# Shaping a minibinder against a bacterial acetyltransferase

Our target is a bacterial acetyltransferase: MADIKQGDHKFYTGEDENNPETVITYNDVSDDQIEINHTGVPSEMGGQGLGTALVEAVVNYARDNGKKVSATCPFAAKVIEKHPEFQDVYKG

We start from this 91-residue minibinder: DPYSEETIRKAAKLFAKAAGSPEYEDLARSYLRRLGERNPKAAKRFLAITEIDGDFVFELLEDAIEEKGKPVSEKFVEAVLREVLRDLGLL

Here is the predicted structure of the unmutated complex.
Amino acid sequence: MADIKQGDHKFYTGEDENNPETVITYNDVSDDQIEINHTGVPSEMGGQGLGTALVEAVVNYARDNGKKVSATCPFAAKVIEKHPEFQDVYKG
Amino acid sequence: DPYSEETIRKAAKLFAKAAGSPEYEDLARSYLRRLGERNPKAAKRFLAITEIDGDFVFELLEDAIEEKGKPVSEKFVEAVLREVLRDLGLL
Repeated sequence: MADIKQGDHKFYTGEDENNPETVITYNDVSDDQIEINHTGVPSEMGGQGLGTALVEAVVNYARDNGKKVSATCPFAAKVIEKHPEFQDVYKG
Repeated sequence: DPYSEETIRKAAKLFAKAAGSPEYEDLARSYLRRLGERNPKAAKRFLAITEIDGDFVFELLEDAIEEKGKPVSEKFVEAVLREVLRDLGLL
């Protein structure tokens, strides 16, 4: 399983937070809401569930910190809509 | 430049992975080359998106494939890729 690490407004894989292998980023909407704005999984790594794992990391972070999640990133929105277990924190 | 034989090969492999067989790779490469000849802007944009958002494109491919079954034919590969390109706003 990929070793997903937390960075500044992101979760990522790879050794360099500033040049990650895969990444999901978010911004603060309020004290109680974050918004996923980008995911990055290169084509050669596609189809391995890495993007879903990144979305899950953000959802778990939000849940653990009492936050809601929205998504402008179309991939993240699609993943959350397909996964009812992520929807307890989802605001659309 | 996002349009190259290497990026075409990577996208075709992603298609083959989504379709569940390497047999689809050459058919996808052929379509993507033809797309590049007929609509180079769409081809470049699709390949650029695929390089960055490989899991997003993979999800779109799976959804399109699931609707159609999986014959090993040019018509099938073309139908899937046209649907994904349409979903991305490129056609």

Let's walk across the site. On the target, a strand leads into a glycine-rich stretch, V41 to G51, while P74, F75, K78 and K82 offer a helical surface. The binder's first helix meets target E44, G46 and G47, its third reaches V41, and its fourth spans both parts of the site.

Every structure and binding effect here comes from computational prediction, and none from experiment. Each candidate mutates the binder and is compared with the running best, initially our starting design.

## Candidate 1: D55E+D63Q

D55E+D63Q is predicted to be very harmful. Both positions lie in the binder's fourth helix. D55 nestles against target V41 and F75 and hydrogen-bonds to the backbones of G47 and G51, while binder D63 forms salt bridges with target K78 and K82. The mutant cannot be placed reliably. Lengthening one acid or neutralizing the other could each be responsible.

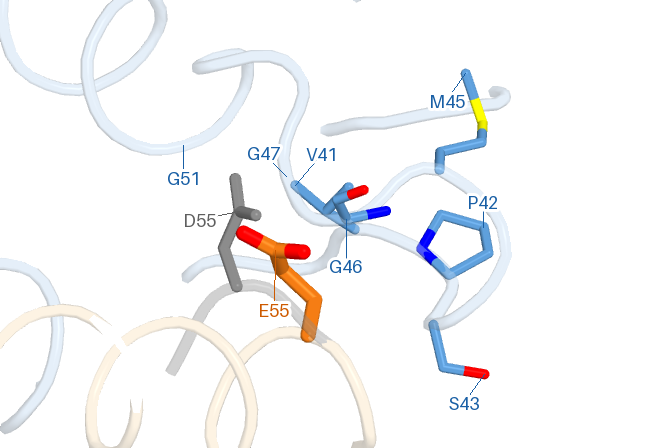
D55E, with the old side chain gray, the new one orange, and target residues including V41, G47 and G51 blue. Throughout, dashed lines are the polar contacts of just the one model drawn; the text goes by what most predictions agree on, which may be fewer bonds.

## Candidate 2: L14A

The single mutation L14A is also predicted to be very harmful. In the binder's first helix, L14 rests against target G46, and with alanine no dependable binding arrangement emerges. Glycine leaves its backbone exposed, and alanine is probably too short to cover it.

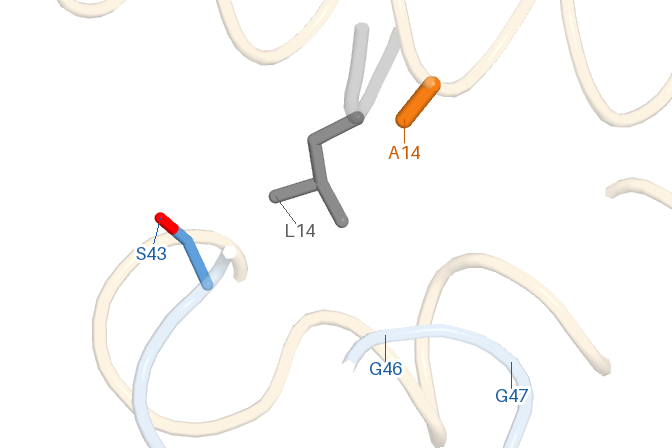
L14A beside target S43, G46 and G47.

## Candidate 3: E51D+D63P

Next comes E51D+D63P, predicted to be harmful. Binder E51, in the third helix, sits near the like charge of target E44, and aspartate retains that charge. Proline at 63 removes the partner of target K78 and K82 and may distort the fourth helix. That makes it the likelier culprit, though the mutant's placement is uncertain and the mutations come together.

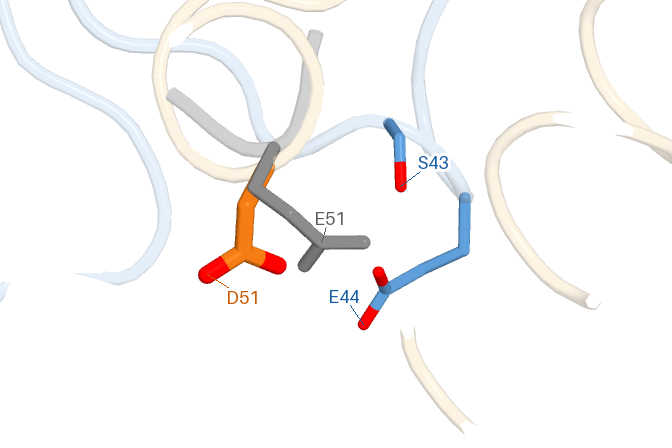
E51D near target S43 and E44.

## Candidate 4: L14Q

Back in the first helix, L14Q is predicted to be strongly harmful. Leucine's packing against target G46 gives way to a poorly defined complex. Glutamine has roughly leucine's size but is polar, so together with alanine it suggests that this spot needs nonpolar bulk.

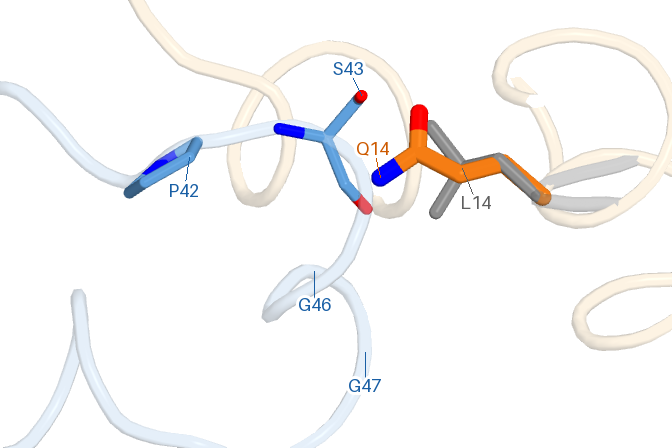
L14Q overlaid on the earlier design's pose, with target P42, S43, G46 and G47.

## Candidate 5: D53F+L60F

We expect D53F+L60F, from the modelling, to be harmful. Binder D53, in a loop, only grazes target T39, G40 and V41, and L60, in the fourth helix, just brushes target K78. With both rings added, no clear binding mode appears. Those faint contacts do little to explain the loss.

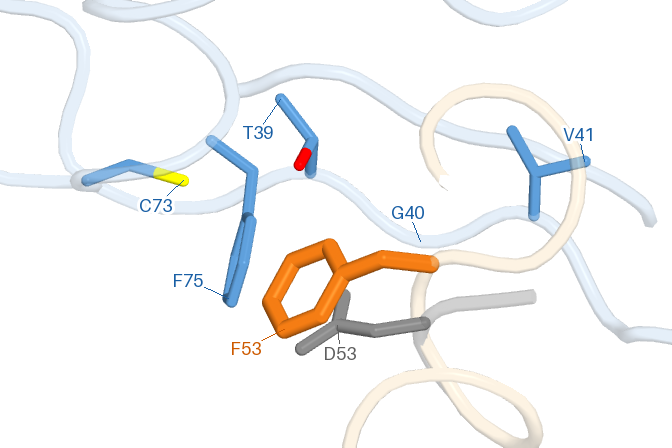
D53F with target T39, G40, V41, C73 and F75.

## Candidate 6: D53E+E66P

Now take D53E+E66P, which is predicted to be very helpful. Where D53 only skims the target, the longer E53 packs against target H38. Binder position 66, also in a loop, makes no lasting contact before or after. Extra reach at 53 may matter, or proline may stiffen its loop, and we cannot separate the two. Both carry forward into the new running best.

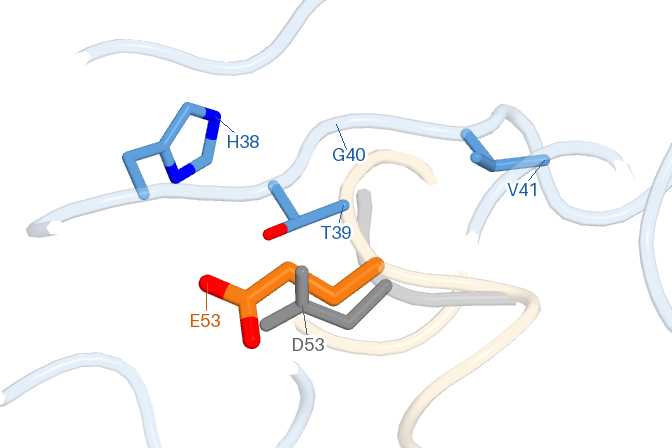
D53E alongside target H38, T39, G40 and V41.

## Candidate 7: K17T+E53S

K17T+E53S is predicted to be severely harmful. K17, in the binder's first helix, hydrogen-bonds to the backbone of target G46 and lies against G47, while binder E53 touches target H38. The mutant has no trustworthy placement. Both replacements are shorter, so either may fail to reach its partner.

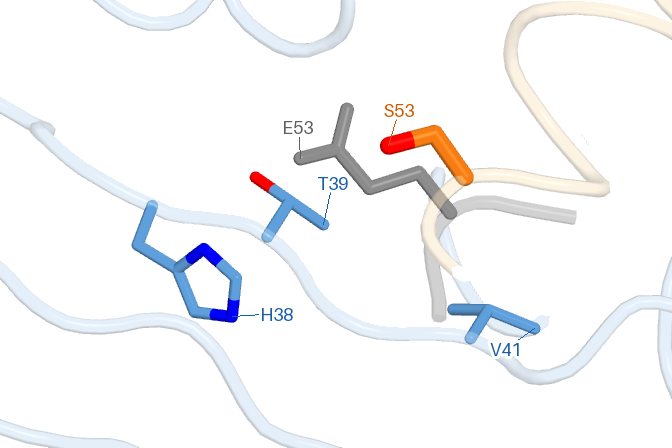
E53S near target H38, T39 and V41.

## Candidate 8: F58L

On its own, F58L is predicted to be very harmful. F58 extends from the binder's fourth helix onto target G47, and with leucine the complex becomes uncertain. Being hydrophobic seems insufficient here: a flat ring probably covers the glycine backbone better than a branched chain.

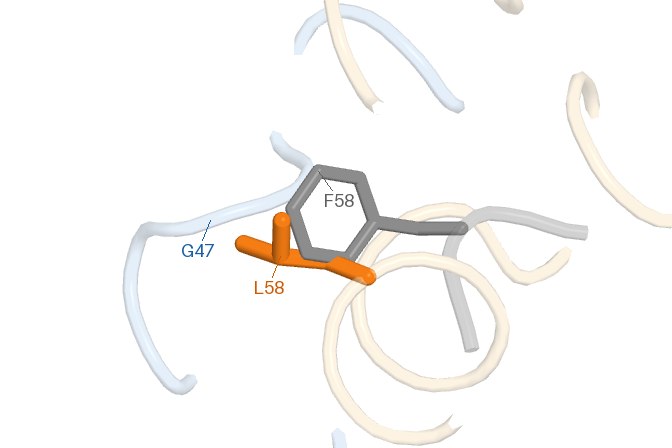
F58L next to target G47.

## Candidate 9: D55Y+L60Q

The pair D55Y+L60Q is predicted to be highly harmful. Tyrosine puts a large ring where binder D55 bonds to the backbones of target G47 and G51, and glutamine replaces a leucine that scarcely meets target K78. No reliable complex results. Crowding and lost hydrogen bonds at 55 are plausible, though L60Q may contribute.

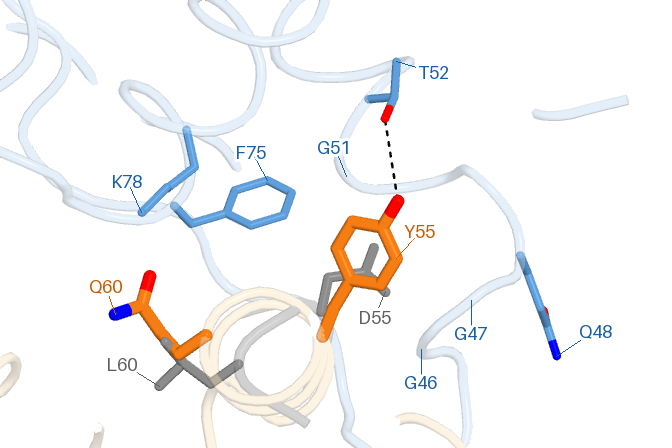
D55Y+L60Q among target residues including G47, G51, F75 and K78.

## Candidate 10: D55N+F56M

What about D55N+F56M? It is predicted to be very harmful. Asparagine keeps the size of binder D55 but loses the charge facing the target backbone. Methionine removes the fourth-helix ring that lies against target P74 and F75. Either loss could explain why the model cannot settle on a position for the binder.

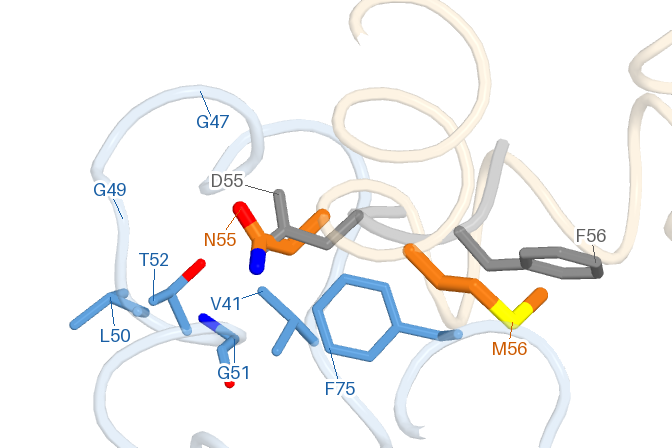
D55N+F56M with target residues including V41, G47, G51 and F75.

## Candidate 11: E51Q+E59Y

E51Q+E59Y is predicted to be strongly harmful. In the running best, E51 shares a backbone hydrogen bond with target S43, which glutamine could in principle keep. E59, in the fourth helix, touches target F75 and forms a salt bridge with K82. The new contacts are uncertain, but losing that charge pair is a reasonable suspect.

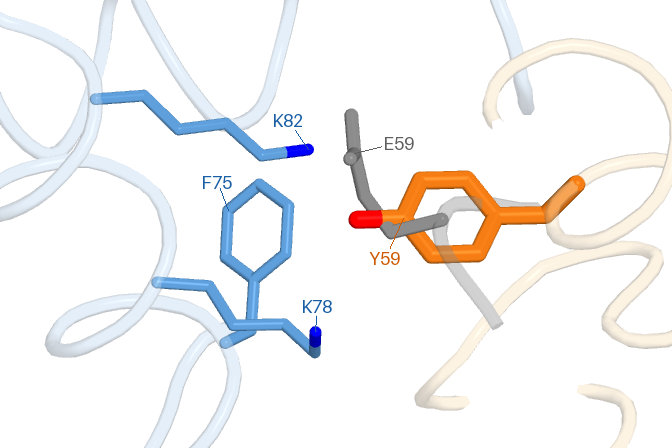
E59Y superimposed on the earlier design's pose, with target F75, K78 and K82.

## Candidate 12: F56Y

The lone mutation F56Y is predicted to be helpful. The binder's ring still lies against target P74 and F75, and now it also reaches K78. Tyrosine seems to suit this border between a nonpolar patch and a charged side chain, preserving the ring while adding a polar tip. Y56 joins the running best.

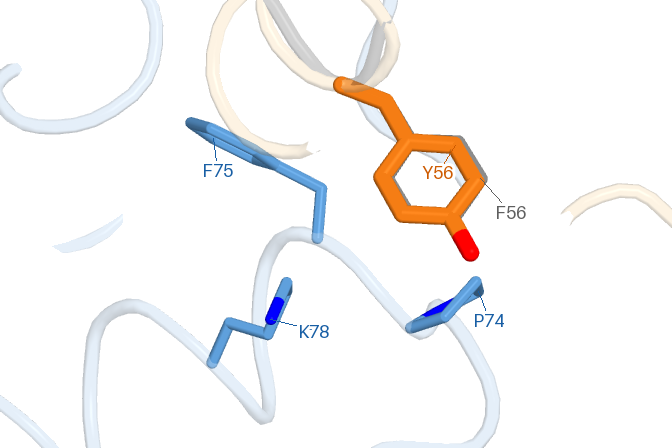
F56Y beside target P74, F75 and K78.

## Candidate 13: T50N+I52H

Over in the third helix, T50N+I52H is predicted to be helpful. Binder T50 bonds backbone to backbone with target S43, and N50 also hydrogen-bonds to that serine. H52 keeps isoleucine's backbone bond to target V41. With the same partners as before, the contacts don't clearly explain the gain or single out either mutation. We carry both forward.

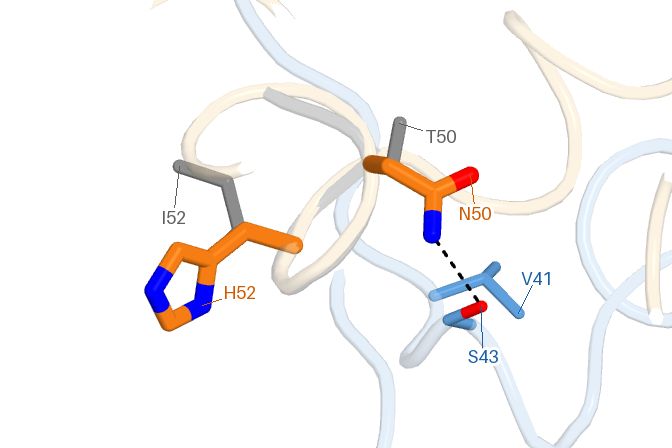
T50N+I52H with target V41 and S43.

## Candidate 14: L14Y+K17P

Then we have L14Y+K17P, predicted to be very harmful. The original leucine and lysine cover target G46 and G47, whereas the mutant finds no convincing fit. Tyrosine may be too large, and proline both removes lysine's hydrogen-bonding group and risks bending the binder's first helix.

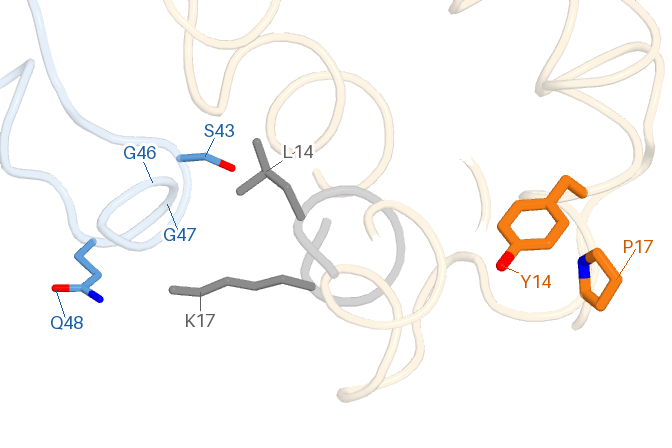
L14Y+K17P laid over the earlier design's pose, with target S43, G46, G47 and Q48.

## Candidate 15: L85A

L85A is predicted to be severely harmful. L85, in the binder's fifth helix, has no persistent contact with the target, yet alanine leaves the complex ill defined. Interface contacts can't explain that. Perhaps leucine supports the binder's own fold.

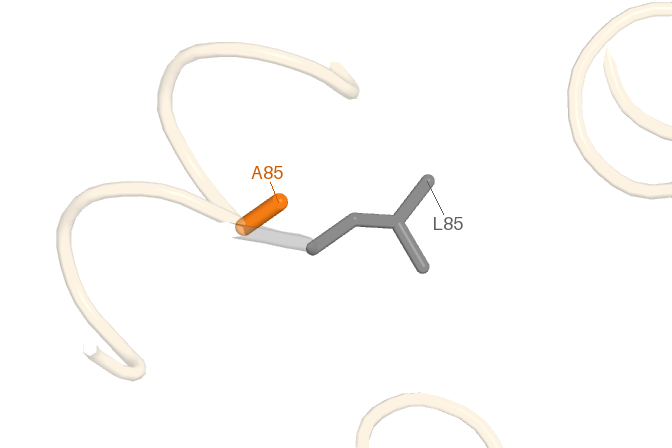
L85A, with no target residue close enough to draw.

## Candidate 16: E51D

By itself, E51D is predicted to be harmless, with essentially no change. The binder's backbone bond to target S43 survives, although D51 sits near the like charge of target E44. This points toward D63P as the trouble in candidate 3, though the surrounding design has since changed. The running best keeps E51.

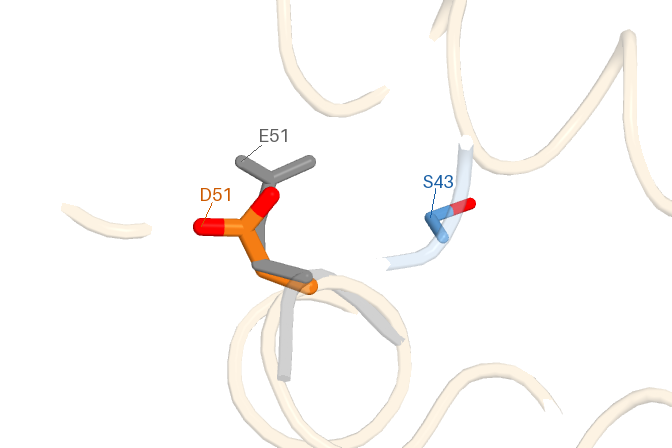
E51D beside target S43.

## What this target wants

Our best design overall carries T50N+I52H+D53E+F56Y+E66P: DPYSEETIRKAAKLFAKAAGSPEYEDLARSYLRRLGERNPKAAKRFLAINEHEGDYVFELLEDAIPEKGKPVSEKFVEAVLREVLRDLGLL

It is predicted to be a far better binder than the start, and its interface is modelled with confidence.

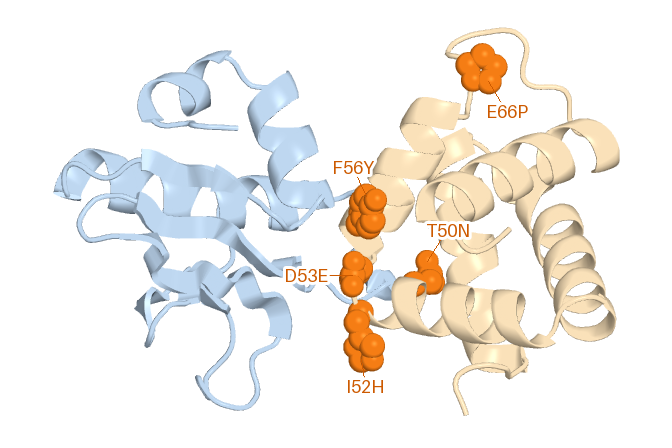
The whole final complex, with the target pale blue, the binder pale orange, and side chains that differ from the start as orange spheres.

So what do we take home? The predictions favor covering target G46 and G47 with nonpolar bulk from binder L14 and a flat ring from F58. Against target P74, F75 and K78, they favor tyrosine at binder position 56. Single mutations support all three choices.

Paired mutations suggest, less firmly, a long hydrogen-bond donor at binder position 17, a short acid at 55 for the target backbone, and acids at 59 and 63 for the target's lysines. The favored design also has E53 reaching target H38, introduced with P66, and N50 and H52 bonding to target S43 and V41. Binder K10 pairs with target E44 and binder G54 bonds to the V41 backbone, but neither is tested.

Finally, the predictions favor avoiding prolines in the contacting helices, keeping the fourth helix's target-facing acids charged, and preserving the bulk of binder L85, even though it sits away from the interface.